The target was a bacteriocin immunity protein from Pediococcus.

Target sequence: MGEFTMNEKYQQLSELIGKAFFEPEFKSDPKIQNTITTAATQLHNHEDYTKIAVELSLGITNLYLTQHKVATILKTIYDFVADDADATKLDLQTRRNLGILSGYVRSPLNSDKIW

Starting nanobody (VHH), numbered sequentially like the target: QVQLAESGGGLVQAGGSLRLSCAASGRTSGIVKMGWFRQAPGKERDFVAGIRLISDRTYYADSVKGRFTITRDNYKNTLYLQMDSLKPEDTAVYYCKGTTLDLRTGIYTDVWGQGTLVTVSS

All structures and binding outcomes here came from computation, not from experiment.

## Mutant 1

The mutations p.Met34Trp in CDR1 and p.Ile107Asn in CDR3 left predicted binding about the same. Trp34 only grazed the target's Trp115, as methionine had, while Asn107 stayed loosely against target Tyr104 and Val105. Binder Lys97 stopped packing on Trp115 at no evident cost. The starting design remained the baseline.

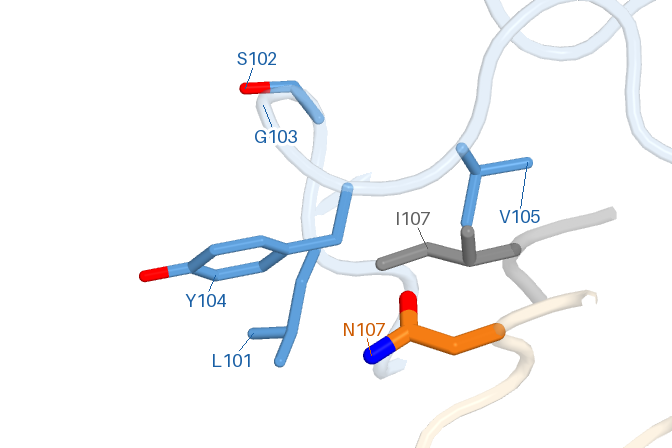
The p.Ile107Asn site near target Leu101 to Val105, with the old side chain gray, the new one orange and target residues blue. Here and below, any dashes link polar atoms that lie close in one sampled model; the text counts only contacts that most of the models share.

## Mutant 2

Alone, p.Arg104Val in CDR3 was computed to be neutral and was not kept. The arginine had only brushed target Gly99, and valine made no lasting contact, suggesting that this side chain contributed little.

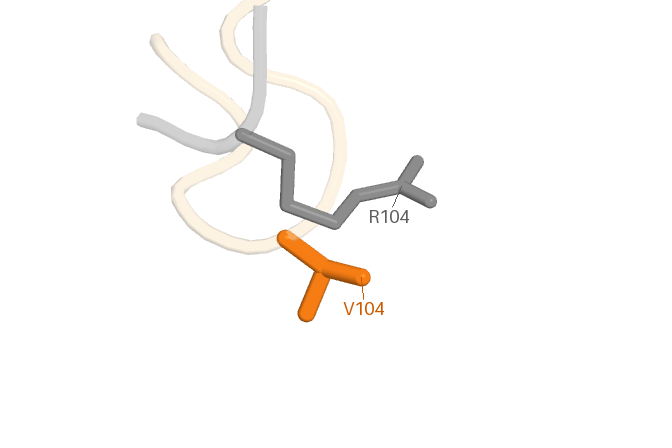
The p.Arg104Val site, with no target residue near enough to draw.

## Mutant 3

With p.Gly106Asn and p.Asp110Asn, both in CDR3, the nanobody was expected to be a stronger binder. Gly106 had offered little to the target, whereas Asn106 packed against its Leu58 and hydrogen-bonded to its Leu98 backbone. An amide suits exposed backbone, which offers polar partners whatever the side chain.

Position 110 gave up a hydrogen bond to target Ser107. Meanwhile, binder Val32 and Leu101 gained packing on target Leu65, and binder Lys97 formed a salt bridge with target Asp112. Asn106 looked the likelier cause, though neither mutation was tested alone. Both entered the baseline.

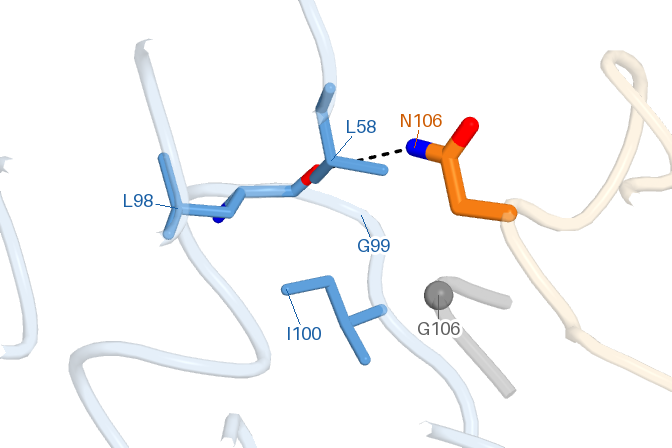
The p.Gly106Asn site with target Leu58, Leu98, Gly99 and Ile100.

## Mutant 4

Combining p.Ser55Gln in CDR2 with p.Ile107Tyr and p.Tyr108Glu in CDR3 was computed to be highly unfavorable, and no reliable binding pose emerged. In the baseline, Ser55 hydrogen-bonded to target Asp79, Ile107 lay against target Leu101 and Tyr104, and Tyr108 against target Leu58 and Val105. Extra bulk or an acid beside nonpolar groups could have disturbed these contacts, but the causes could not be separated.

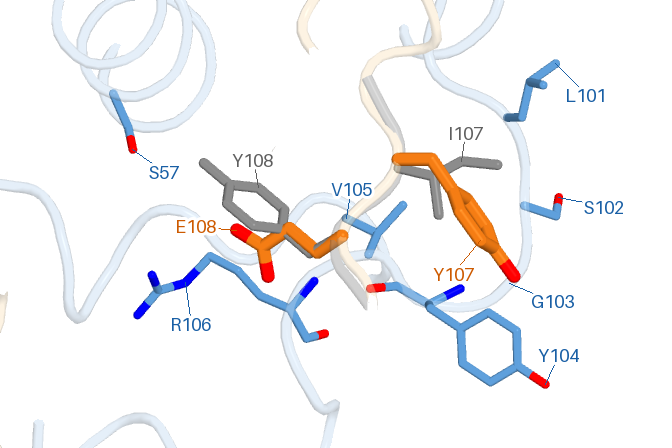
The p.Tyr108Glu and p.Ile107Tyr mutations laid onto the earlier pose, near target Ser57 and Leu101 to Arg106.

## Mutant 5

The CDR3 pair p.Tyr108Arg and p.Thr109Ser made no real difference in silico. Arg108 traded tyrosine's packing on target Leu58 and Val105 for packing on target Leu109, and Ser109 lost a marginal contact with target Tyr104. Arginine's long hydrocarbon stem may have partly replaced the ring. The baseline stood.

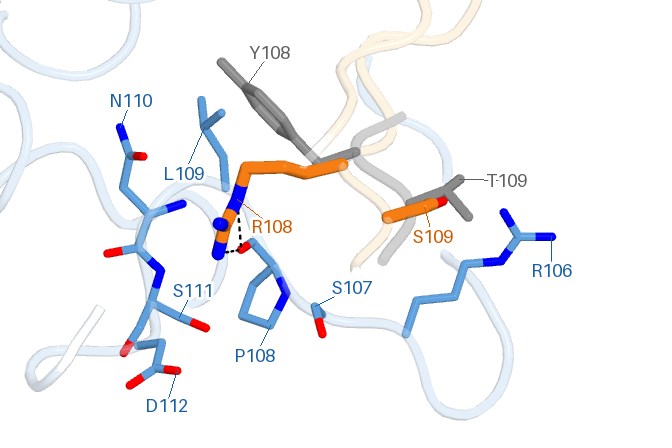
The p.Tyr108Arg and p.Thr109Ser sites beside target Arg106 to Asp112.

## Mutant 6

A mutant carrying p.Arg52Val in CDR2 and p.Tyr108Ile in CDR3 was predicted to bind far more weakly, with no dependable pose. Arg52 had formed salt bridges with target Asp79 and Asp83 while packing on target Tyr78 and Trp115. Valine has neither that charge nor that reach, a plausible explanation, although losing the Tyr108 ring may also have mattered.

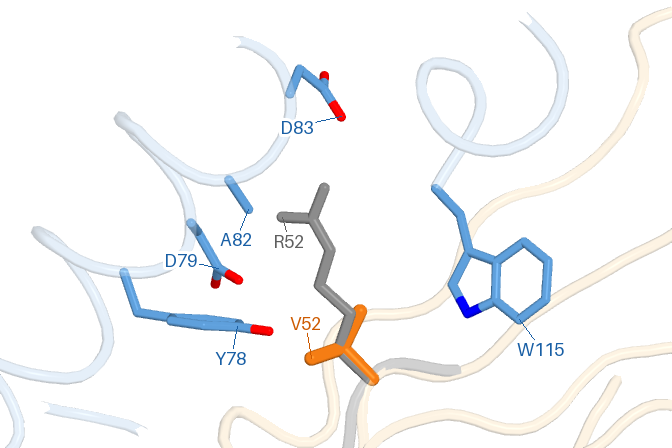
The p.Arg52Val mutation laid onto the earlier pose, with target Tyr78, Asp79, Ala82, Asp83 and Trp115.

## Mutant 7

Together, p.Gly30Gln, p.Leu53Trp and p.Asn106Pro, one in each CDR, underperformed in silico. Position 30 still just reached target Leu65, and Trp53 packed on target Tyr64 as leucine had. The clearer change was at Pro106, which cannot donate a hydrogen bond and lost both the bond to target Leu98 and the packing on target Leu58. Neighboring Ile107 also came off target Leu101, so a loosened CDR3 was a reasonable suspect.

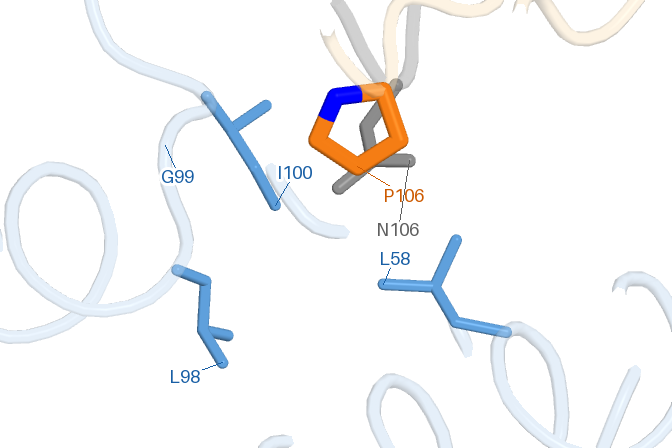
The p.Asn106Pro site with target Leu58, Leu98, Gly99 and Ile100.

## Mutant 8

The set p.Lys33Leu (CDR1), p.Arg52Met (CDR2) and p.Tyr108Val (CDR3) was far inferior by the score and could not be placed with confidence. Lys33 had paired with target Asp112 and bonded to the target's Trp115 backbone, neither of which a leucine side chain can do. Methionine kept much of Arg52's length but had no charge for the target's aspartates. This again pointed to Arg52, without isolating it from positions 33 and 108.

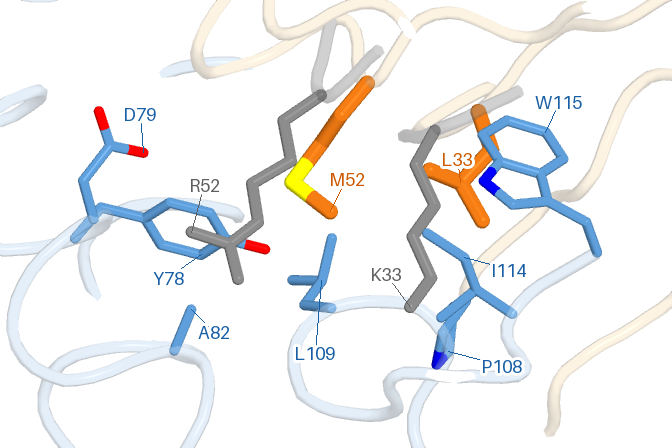
The p.Arg52Met and p.Lys33Leu sites with target residues including Tyr78, Asp79, Ile114 and Trp115.

## Mutant 9

Predicted affinity held roughly level with p.Gly35Gln in CDR1 and p.Thr105Val in CDR3. Gln35 lost a faint contact with target Trp115, and Val105 left target Leu101 to skim Gly99. The pose shifted, with binder Arg52 gaining target Ala82 and binder Lys33 no longer packing on Trp115. These changes apparently balanced out, and neither mutation was kept.

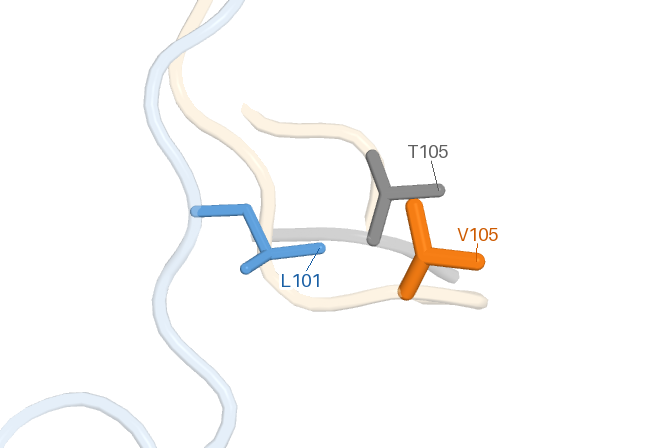
The p.Thr105Val site with target Leu101.

## Mutant 10

Introducing p.Leu53Pro and p.Arg57Val into CDR2 gave what was expected to be a weaker binder. Pro53 still packed on target Tyr64, but Val57 scarcely reached target Asp79, against which arginine had rested. Removing a positive charge near that acid may have hurt, as may proline's restriction of the loop backbone.

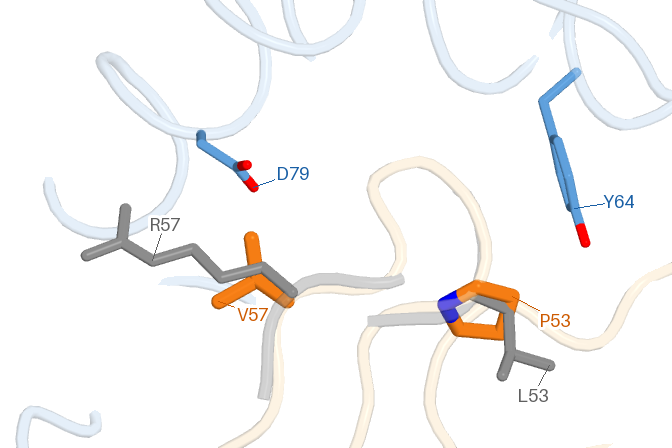
The p.Leu53Pro and p.Arg57Val sites with target Tyr64 and Asp79.

## Mutant 11

With p.Gly30Ala in CDR1 and p.Ile54Arg and p.Tyr59Phe in CDR2, the design underperformed badly in silico and had no trustworthy pose. Gly30 had been marginal, and Tyr59 had packed on target Trp115, which phenylalanine could in principle also do. Ile54, however, had nestled among target Thr61, Tyr64 and Tyr78. Putting a long, charged side chain into that largely nonpolar site was the most plausible problem.

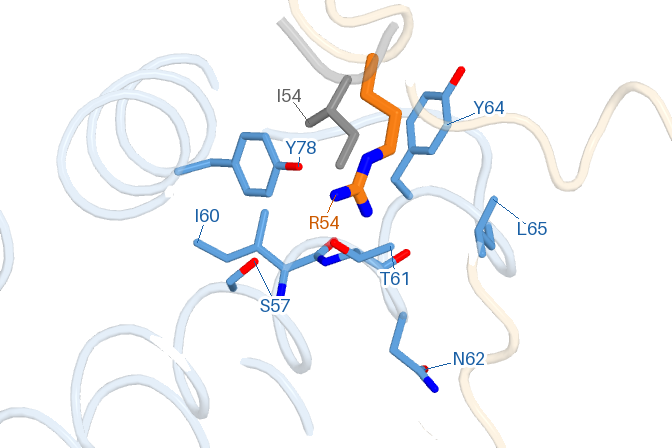
The p.Ile54Arg mutation laid onto the earlier pose, among target residues including Thr61, Tyr64, Leu65 and Tyr78.

## Mutant 12

The CDR3 mutations p.Asn106Gly and p.Tyr108Leu were computed to be unfavorable. Gly106 lost asparagine's hydrogen bond and packing, while Leu108 left target Leu58 and Val105 and merely brushed target Arg106. As in mutant 7, binder Ile107 slipped off target Leu101. That fitted Asn106 holding the loop in place, though Leu108 could have shared the blame.

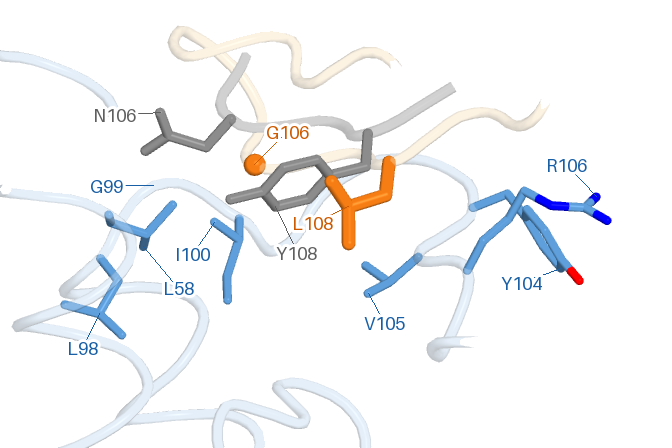
The p.Tyr108Leu and p.Asn106Gly sites with target residues including Leu58, Leu98, Val105 and Arg106.

## Mutant 13

On its own, p.Lys33Thr in CDR1 outperformed the baseline in silico. Threonine replaced lysine's salt bridge to target Asp112 with a hydrogen bond and gave up the contacts with target Trp115. Binder Tyr59 also left Trp115, and binder Lys97 lost its bridge to Asp112.

The gains came in CDR3: Thr105 formed a backbone-to-backbone hydrogen bond with target Leu101, Asn106 bonded to the target's Gly99 backbone, and Ile107 packed on target Ser102. The shorter side chain may have let the nanobody settle better against that loop, outweighing the lost salt bridges. Thr33 joined the baseline.

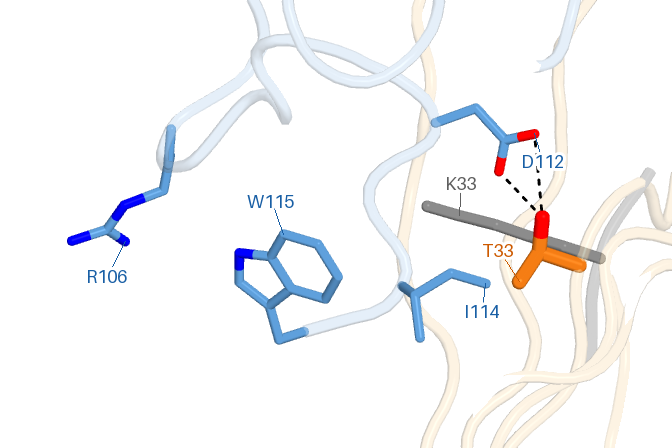
The p.Lys33Thr site with target Arg106, Asp112, Ile114 and Trp115.

## Mutant 14

Pairing p.Leu103Val with p.Tyr108Leu in CDR3 produced a design that was inferior by the score. Val103 retained packing on target Asn62 and Leu65. Tyr108 had by now been hydrogen-bonding to target Thr61 and packing on target Leu58, Leu109, Ser111 and Asp112, whereas leucine only grazed target Val105. The pose moved, and binder Thr105 lost its backbone bond. Leucine probably lacked the reach and polar tip that suited this site.

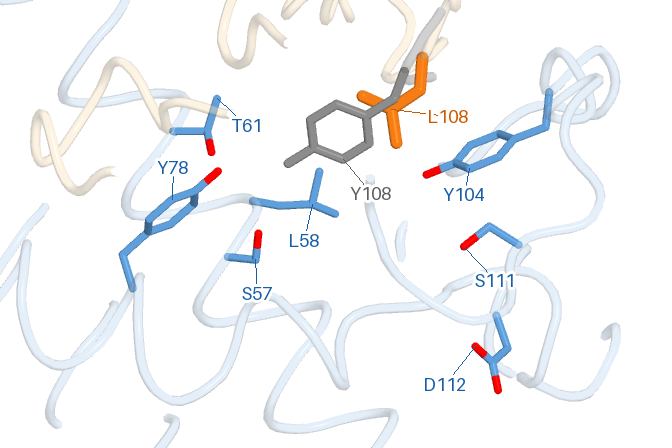
The p.Tyr108Leu site with target residues including Leu58, Thr61, Ser111 and Asp112.

## Mutant 15

The conservative mutations p.Ile31Leu in CDR1 and p.Ile54Val in CDR2 were predicted to make binding much weaker. Position 31 lost its light contact with target Tyr64 and Leu65. In a shifted pose, Val54 left target Thr61, Tyr64 and Tyr78 for target Val105, where it packed and made a backbone hydrogen bond. Binder Thr105 came away from target Leu101. The contacts did not explain why such small changes moved the pose.

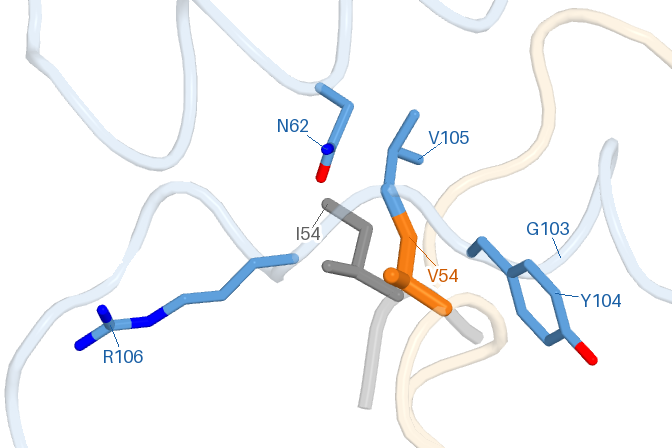
The p.Ile54Val site, with the old binder laid onto the new pose, near target Asn62 and Gly103 to Arg106.

## Mutant 16

The combination of p.Ser29Asp (CDR1), p.Ile54Val (CDR2) and p.Tyr108Arg (CDR3) was superior by the score. Asp29 stayed peripheral, near target Leu65. This time Val54 kept isoleucine's place among target Thr61, Tyr64 and Tyr78, showing that valine could fit there. Arg108 exchanged tyrosine's contacts for a hydrogen bond to target Ser57 and packing on target Tyr104.

Binder Val32, Leu53 and Ser55 gained packing on target Thr61, Tyr64 and Lys75, respectively, while binder Ile107 left target Ser102. Since Arg108 had appeared in a neutral mutant and Val54 in a much poorer one, the benefit probably depended on context. All three mutations entered the baseline.

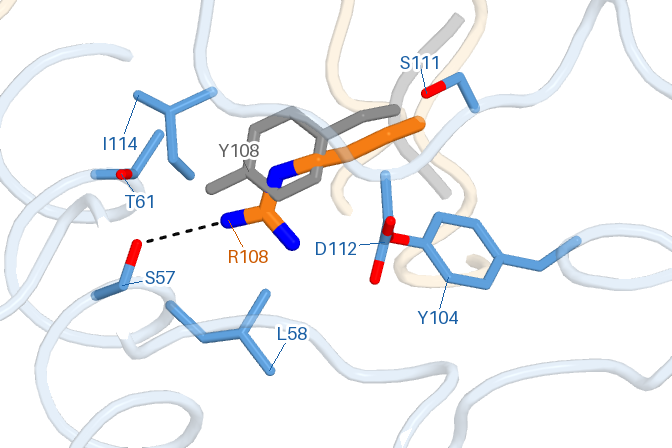
The p.Tyr108Arg site with target residues including Ser57, Leu58, Thr61 and Tyr104.

## Mutant 17

Tested alone, p.Ile31Leu in CDR1 was computed to be neutral and was not kept. Both isomers just brushed target Tyr64 and Leu65. Leucine was thus tolerated on this baseline, suggesting that the drop in mutant 15 depended on the accompanying residues.

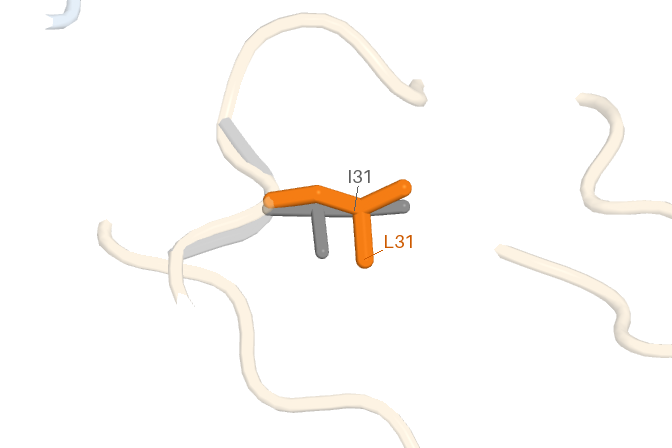
The p.Ile31Leu site, with no target residue close enough to show.

## Mutant 18

Finally, p.Arg104Ala and p.Thr109Ser in CDR3 left the expected affinity essentially unchanged. Position 104 had no stable target contact before or after, and Ser109 lost only a glancing one with target Leu109. Both seemed to lie outside the working interface, and the baseline stood.

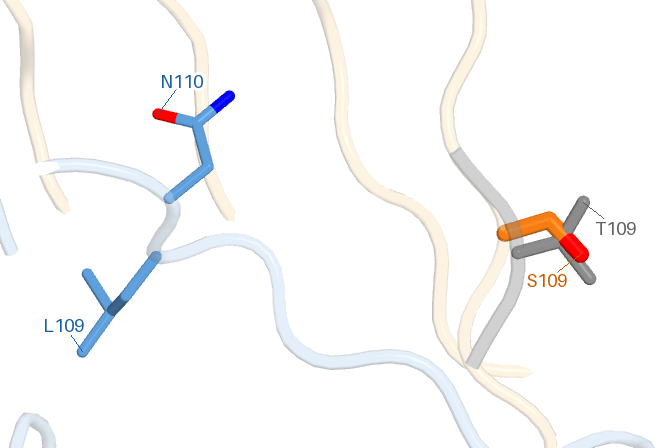
The p.Thr109Ser site with target Leu109 and Asn110.

## The resulting design

Mutant 16 was the best overall, carrying p.Ser29Asp, p.Lys33Thr, p.Ile54Val, p.Gly106Asn, p.Tyr108Arg and p.Asp110Asn. It was predicted to bind far more tightly than the starting nanobody, with moderate confidence in the modelled interface.

Final sequence: QVQLAESGGGLVQAGGSLRLSCAASGRTDGIVTMGWFRQAPGKERDFVAGIRLVSDRTYYADSVKGRFTITRDNYKNTLYLQMDSLKPEDTAVYYCKGTTLDLRTNIRTNVWGQGTLVTVSS

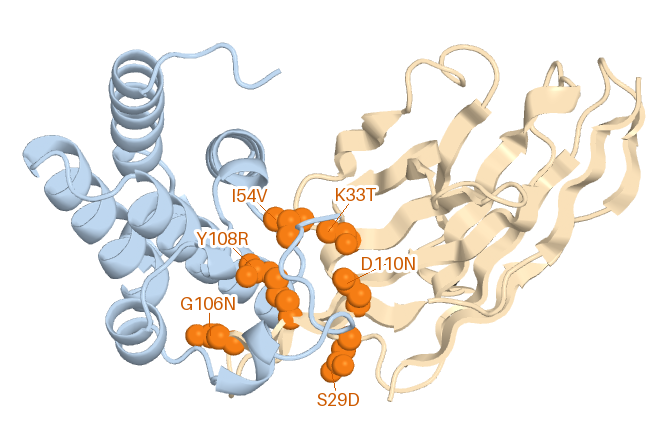
The whole final complex, with the target pale blue, the binder pale orange and side chains that differ from the start as orange spheres.

## What the predictions favored

Against the target's helical face of Leu58, Thr61, Tyr64, Leu65 and Tyr78, the predictions favored aliphatic side chains, supplied by binder Val32, Leu53, Val54, Leu101 and Leu103. At the target's acidic Asp79 and Asp83, they favored binder Arg52 and Arg57, with a small hydrogen-bonding Ser55.

The target's Leu98 to Tyr104 stretch suited an amide at binder 106 for backbone bonding and a hydrophobic Ile107 for packing. Binder 108 did best with a long, polar-tipped residue, arginine or tyrosine. Near target Ile114 and Trp115, threonine was preferred to lysine at binder 33, while binder Phe47 and Tyr59 provided aromatic packing. Binder 31, 104 and 109 tolerated the substitutions tried in at least one background.

The changes to avoid, all inferred from combined mutations, were removing the charge at binder 52 or 57, placing arginine at 54, replacing Asn106 with glycine or proline, and putting an aliphatic or acidic residue at 108.